Student: What surface does this 75-residue minibinder cover on the FUZ/MON1/HPS1 first Longin domain-containing protein from a Candidatus Helarchaeota archaeon?

Target: MDKITEVWIIENSGLCLFNHAIESKIDEILFSGFLSGIRTFLEEIGEKKLERLELGHSKLIFYNLDEFGLFIVLKSPKKTKDKYLEKKINEVTNKFVNLYGDQLLEHQKKKMPYNTEDFKDFRKTLEDDIFKENIEKNISSWLKSI

Starting binder: SPARRRRIRRAYARFRGQITRQVLRLVEQAGDDDPDYYIRFDRPDPEDAPVYRELDAAFNRNLRRAVRRRRRRRR

In silico complex, binder last:
Amino acid sequence: MDKITEVWIIENSGLCLFNHAIESKIDEILFSGFLSGIRTFLEEIGEKKLERLELGHSKLIFYNLDEFGLFIVLKSPKKTKDKYLEKKINEVTNKFVNLYGDQLLEHQKKKMPYNTEDFKDFRKTLEDDIFKENIEKNISSWLKSI
Amino acid sequence: SPARRRRIRRAYARFRGQITRQVLRLVEQAGDDDPDYYIRFDRPDPEDAPVYRELDAAFNRNLRRAVRRRRRRRR
């Protein structure tokens, strides 16, 4: 029930640096443009973070990485609990910054464009370190049901 | 603050059409006919709560109206 179906990491300009569909997929180009538009609106009103958007059958939660000119988005089924989403976006954010933070700062300081190839391996990190708990919970629940 | 509330309303007026159109394109791509669309903004300042409730209602009213209009044209 509580689960993540997609992960995005997006430049404030709207360029998608990383996308991983775990169970479903929204049109990547169209969606990143929409998210960039929402972020531009929030910046105009002095609001630096967009926490949550519900759209159709999906729920989206956002985290801004302003020091890197990026933001992270998680997509889930609408019924997923908000506290679960907040936990997961913090986990994804912390892992991403731990792995790539120095590299991201260097690119920002030198005003170099990001290269999407640099982040391809993050998919394995998400699967191994962050979403492994969902697999273990499913197995444990199944075993308890006997 | 009155000045902040005016700024928020002005920004909404500028972006309302664009955001609505972008949401409709996403809905069309997904093939989603669910009319219960919803945008919800997190509010870091309690003093802004009334204007955010107003904006949430206005966005969602516009979205529902636009979705119903598209459904009528497709049916």
């Amino acid at each position: 029930m509580d689960k993540i179906t997609e992960v995005w990491i997006i430049e404030n300009s709207g360029l998608c640096l990383f996308n991983h569909a775990i169970e479903s997929k929204i049109d990547e180009i169209l969606f990143s443009g929409f998210l960039s538009g929402i972020r531009t609106f929030l910046e105009e009103i002095g609001e630096k973070k967009l926490e949550r958007l519900e759209l159709g059958h999906s729920k989206l939660i956002f985290y801004n990485l302003d020091e890197f000119g990026l933001f992270i988005v998680l997509k889930s089924p609408k019924k997923t609990k908000d506290k679960y989403l907040e936990k997961k976006i913090n986990e994804v954010t912390n892992k991403f910054v731990n792995l790539y933070g120095d590299q991201l700062l260097e690119h920002q300081k030198k005003k170099m464009p990001y290269n999407t190839e640099d982040f391809k391996d993050f998919r394995k990190t998400l699967e191994d370190d962050i979403f492994k708990e969902n697999i273990e919970k499913n197995i444990s629940s199944w075993l308890k049901s006997i | 603050s009155p000045a902040r509330r005016r700024r928020i309303r002005r920004a909404y007026a500028r972006f309302r059409g664009q955001i609505t159109r972008q949401v409709l394109r996403l809905v069309e791509q997904a093939g989603d006919d669910d009319p219960d669309y919803y945008i919800r903004f997190d509010r870091p300042d309690p003093e802004d709560a009334p204007v955010y409730r107003e904006l949430d209602a206005a966005f969602n009213r516009n979205l529902r109206r636009a979705v119903r209009r598209r459904r009528r044209r497709r049916r």

Tutor: It covers a largely hydrophobic helix face, including target F34, I38, F41 and I45, and the neighboring strand from E51 to L55. The binder's first helix lies along the former, and a short strand and loops meet the latter. Every structure and outcome here is predicted, not measured.

Student: What happens with A11G, D32N, I39R and P44L?

Tutor: Predicted binding is much weaker, with no reliable pose. In the starting design, A11 rests against target F41 and E44, and I39 against L53. Glycine may loosen the helix and arginine may suit that greasy spot poorly, but neither is tested alone.

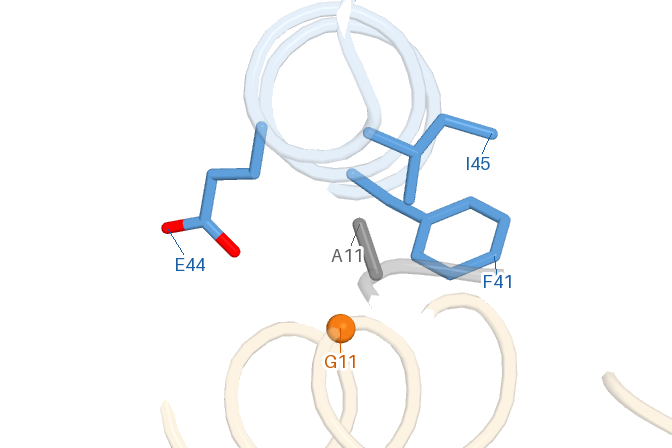
A11G beside target F41, E44 and I45, with the old side chain gray, the new orange and target residues blue. Each close-up shows one of several predicted models, with close polar atoms joined by dashes; the text goes by what most predictions agree on, which may be fewer bonds.

Student: How about Q18E, V23L and L26I?

Tutor: Predicted binding is stronger, so this becomes the parent, the design that further changes build on. Binder I26 keeps leucine's contacts with target L30, F31 and F34 and adds target I26, perhaps filling that hydrophobic patch better. L23 keeps F34 but loses L55, and E18 makes no lasting contact. The credit belongs to the set.

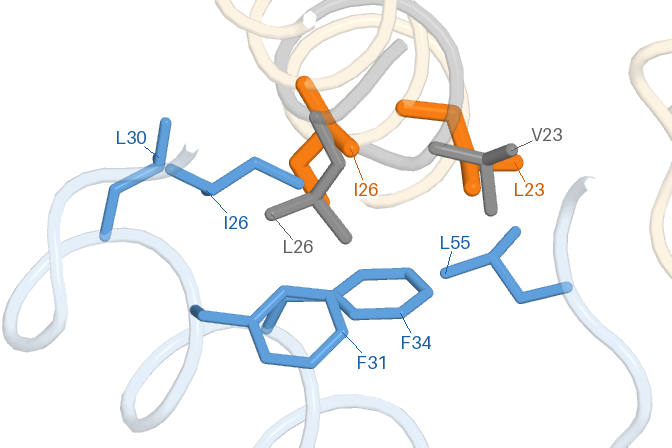
L26I and V23L with target I26, L30, F31, F34 and L55.

Student: And R7E, I19V and D36E?

Tutor: They give much weaker predicted binding and no dependable pose. The parent's R7 lies against target I45, and I19 against I38 and F41. Valine may fall short there, or acidic E7 may be repelled by target E44.

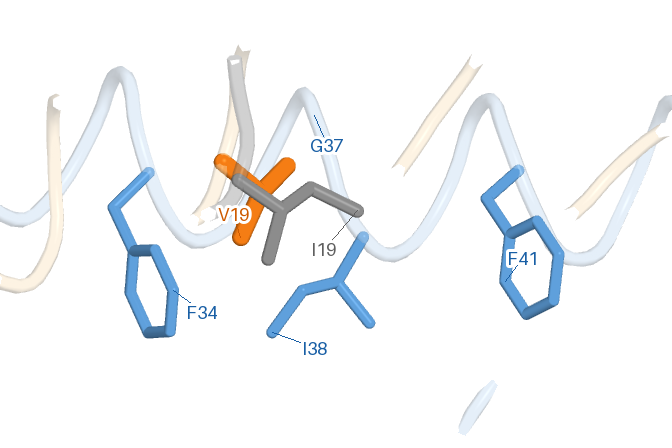
I19V with target F34, G37, I38 and F41.

Student: What do I8L, I26F and Q29I do?

Tutor: Predicted binding is far weaker, and the placement is uncertain. Binder I8 normally touches target I45, and Q29 hydrogen-bonds to the backbone of D27, which an isoleucine side chain cannot do. Phenylalanine might also crowd the patch around target F31.

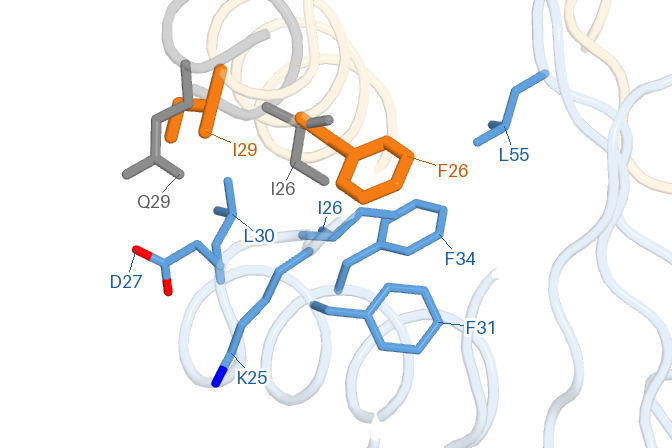
I26F and Q29I near target I26, D27, L30, F31 and F34.

Student: Y38P by itself?

Tutor: Much weaker predicted binding. The backbone hydrogen bond with target G56 survives, but tyrosine's packing and hydrogen bond with E54 go. Binder D34 also loses its bond to H57, and D42 sits near the like-charged E51, suggesting that proline disturbs the surrounding stretch.

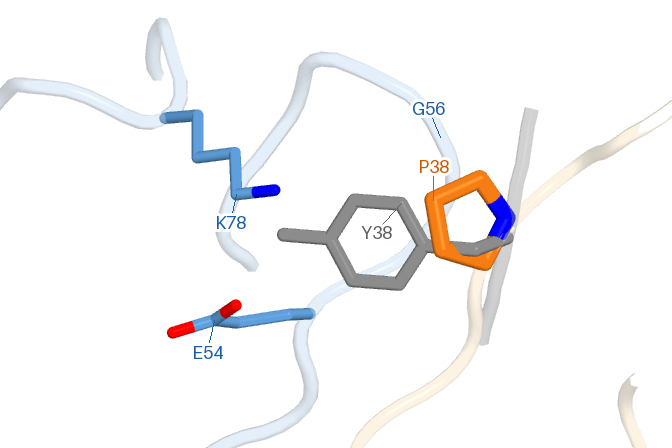
Y38P with target E54, G56 and K78.

Student: What about L23Q?

Tutor: Predicted binding is about the same, and the parent stays. Glutamine touches target F34 as leucine does, so this position seems to tolerate a polar group, even though binder Y38 and F41 lose some contacts.

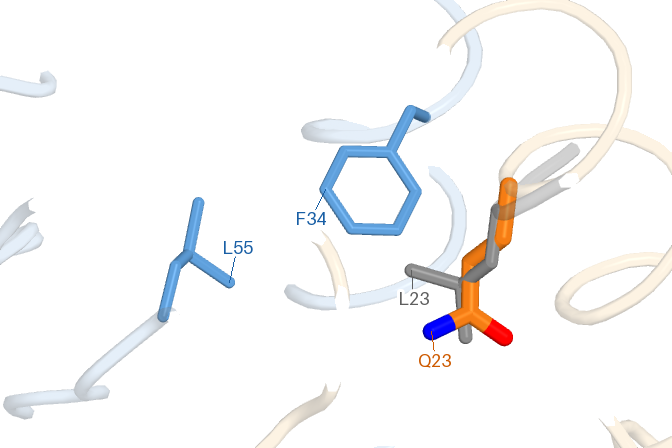
L23Q with target F34 and L55.

Student: Suppose R7E and I19V come with Y38F?

Tutor: Predicted binding is much weaker, without a trustworthy pose. Phenylalanine lacks the hydroxyl that can bond to target E54. However, the other two changes already appear in a variant that loses its pose, so this says little about the hydroxyl.

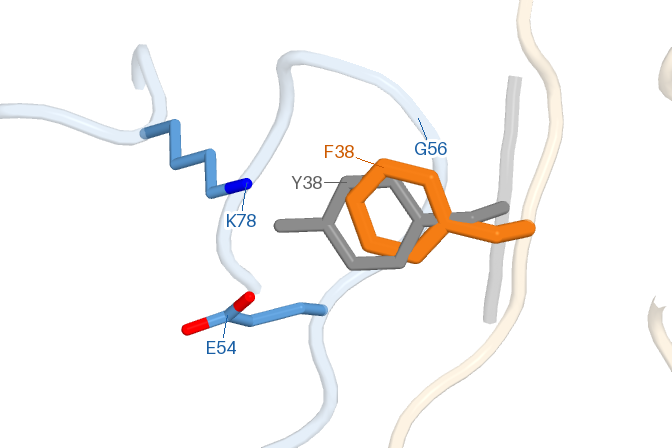
Y38F with target E54, G56 and K78.

Student: And I39V alone?

Tutor: That makes predicted binding far weaker. Isoleucine on the binder's strand reaches target L53 and L55, whereas valine reaches only L53. One carbon fewer apparently leaves this hydrophobic spot underfilled.

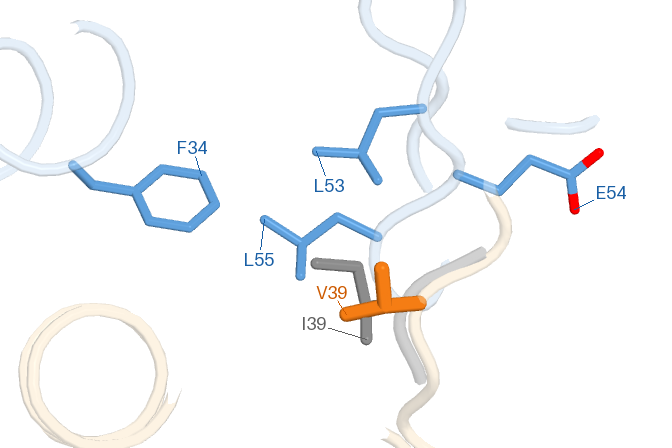
I39V with target F34, L53, E54 and L55.

Student: How does Y52V fare?

Tutor: Predicted binding is much weaker, and no pose is convincing. From the binder's second helix, Y52 leans on target I45 and hydrogen-bonds to E47. Valine is probably too short to reach, and it also favors helices less.

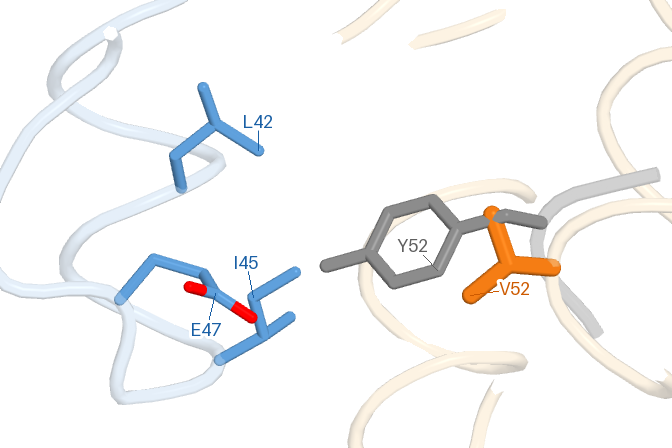
Y52V laid onto the parent's pose, with target L42, I45 and E47.

Student: What of Q22L, R25Q, D33E and D42H?

Tutor: Predicted binding is stronger, and all four carry forward. H42 trades aspartate's salt bridge with target R52 for hydrogen bonds, including a backbone pairing that may extend the strand contact. L22 offers target F34 a greasier neighbor, Q25 still touches L30, and E33 has no stable contact. Their contributions cannot be separated.

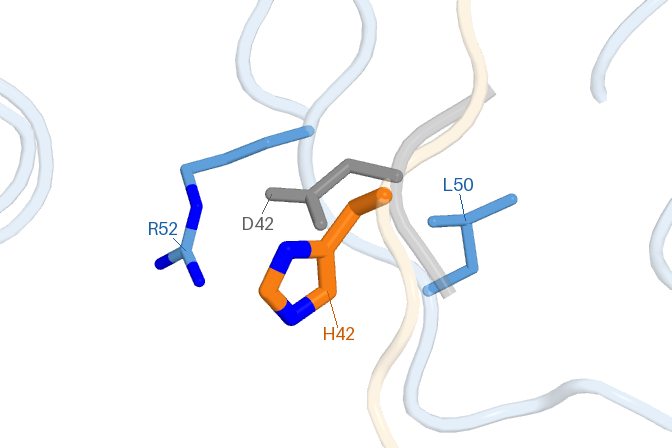
D42H with target L50 and R52.

Student: What do R4I, L23R and A30R give?

Tutor: Weaker predicted binding. Binder R4 hydrogen-bonds to the backbone of target I45 and forms a salt bridge with E47, and isoleucine does neither. R23 still meets F34, while R30 only grazes target I26. Losing R4's polar contacts is a plausible cause.

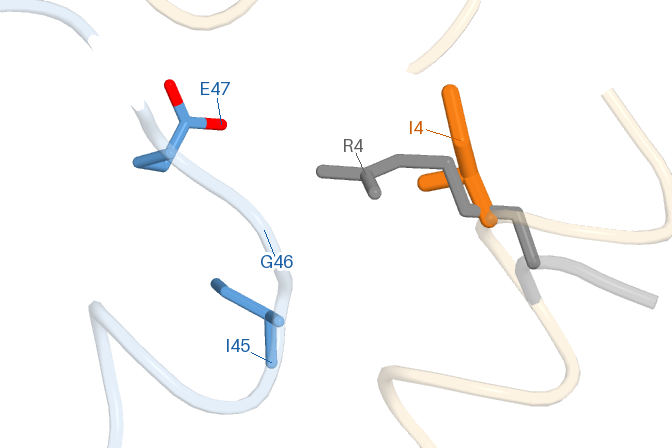
R4I with target I45, G46 and E47.

Student: And the binder change F41L?

Tutor: Predicted binding becomes much weaker. The binder's ring contacts target F41 and L42, but leucine keeps only L42. Binder Y12 now touches target F41, evidently without compensating, so this strand position seems to need the larger aromatic surface.

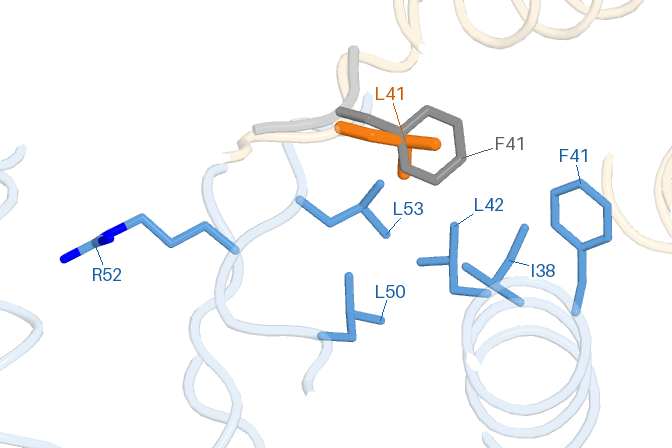
Binder F41L with target I38, F41, L42 and L53.

Student: How about R4G, L23M, A30R and I39V?

Tutor: Far weaker predicted binding results. G4 loses arginine's bonds, and V39 merely brushes target L53 and E54. M23 keeps F34 and R30 rests on target I26. Since I39V is costly alone, it may explain much of this.

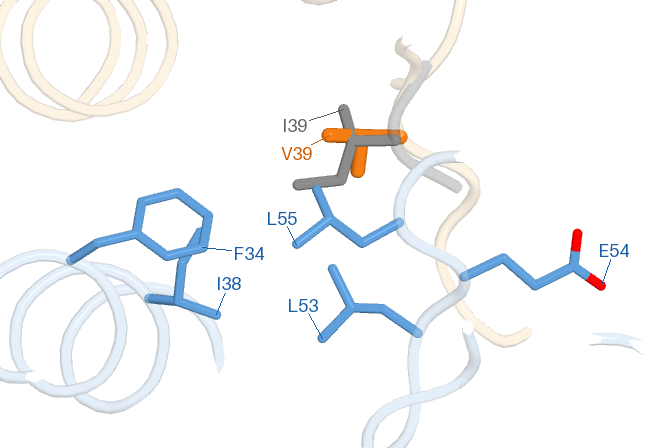
I39V with target F34, I38, L53, E54 and L55.

Student: What does P44D do?

Tutor: It makes predicted binding stronger and joins the parent. Proline in this binder loop only skims target E47, whereas aspartate forms a salt bridge with R52. That charge pairing, which R52 lost with D42H, likely explains the gain.

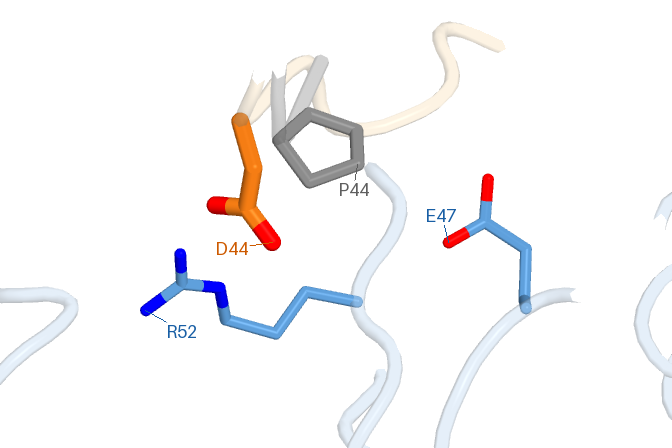
P44D with target E47 and R52.

Student: And P2A, F15L and A30L?

Tutor: Predicted binding is much weaker. L15 keeps target T40 and F41 but loses E44, L30 touches target I26, and position 2 stays off the interface. Binder A11, Q29 and Y38 also lose contacts, but no single cause stands out.

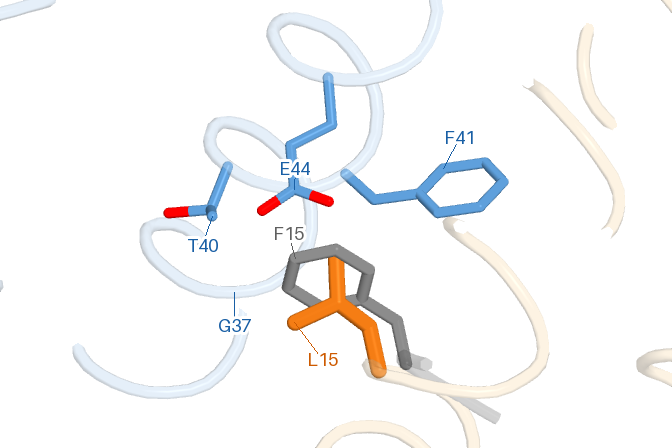
F15L with target G37, T40, F41 and E44.

Student: What about F15L with Y37D and Y52F?

Tutor: Predicted binding is stronger, and these changes are kept. L15 now meets target I38 and F41, so leucine can fit here in some settings. F52 gives up the E47 hydrogen bond but touches target F41 as well as I45. D37 loses tyrosine's L55 contact and hardly reaches G56. Binder Y12 gains target F41, while R4 loses its salt bridge and R7 and I8 leave I45. Better packing around target F41 may outweigh the losses, though no change is isolated.

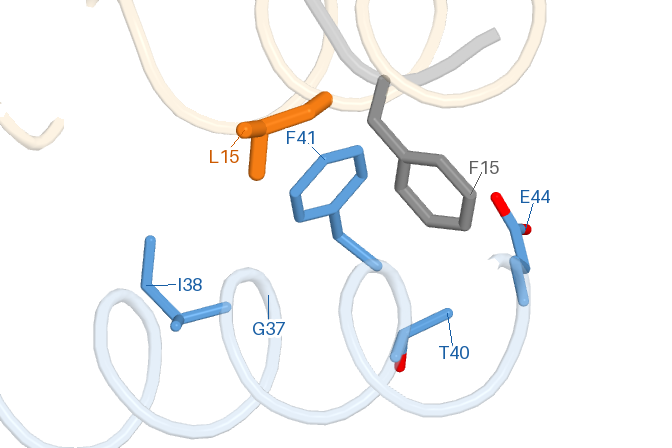
F15L with target G37, I38, T40, F41 and E44.

Student: Which design is best overall?

Tutor: That last variant, with a confidently modelled interface and much stronger predicted binding than the start.

Final binder: SPARRRRIRRAYARLRGEITRLLLQIVEQAGDEDPDDYIRFHRDDPEDAPVFRELDAAFNRNLRRAVRRRRRRRR

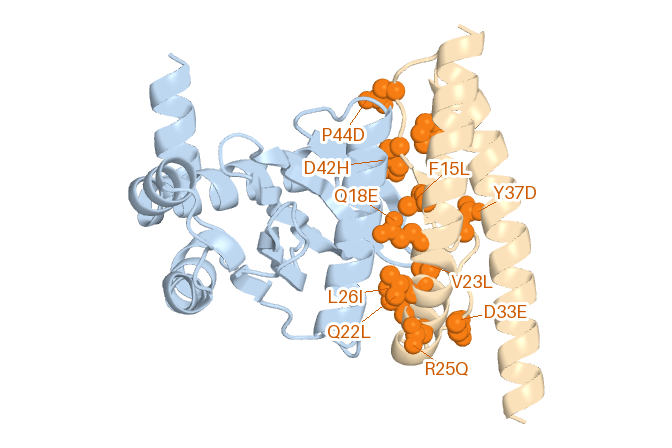
The final complex, with the target pale blue, the binder pale orange and side chains that differ from the start as orange spheres.

Student: So what does this target want from a binder?

Tutor: The predictions favor hydrophobic side chains along its helix face: binder L15, I19, L22 and I26 cover the stretch from target L30 to F41, while position 23 is more forgiving. Single changes argue most clearly for isoleucine at binder 39 against L53, phenylalanine at 41 against target F41 and L42, and an acid at 44 facing R52. An aromatic ring at 52 appears to suit target I45.

Around that core, the favored design pairs the backbone of binder Y38, R40 and H42 with target G56, E54 and R52. It also keeps R4 bonded to the I45 backbone and sets R14 and R43 opposite target E44 and E51. The predictions argue against shrinking binder 39, 41 or 52, against proline at 38 and, less certainly, against replacing R4 or combining R7E with I19V.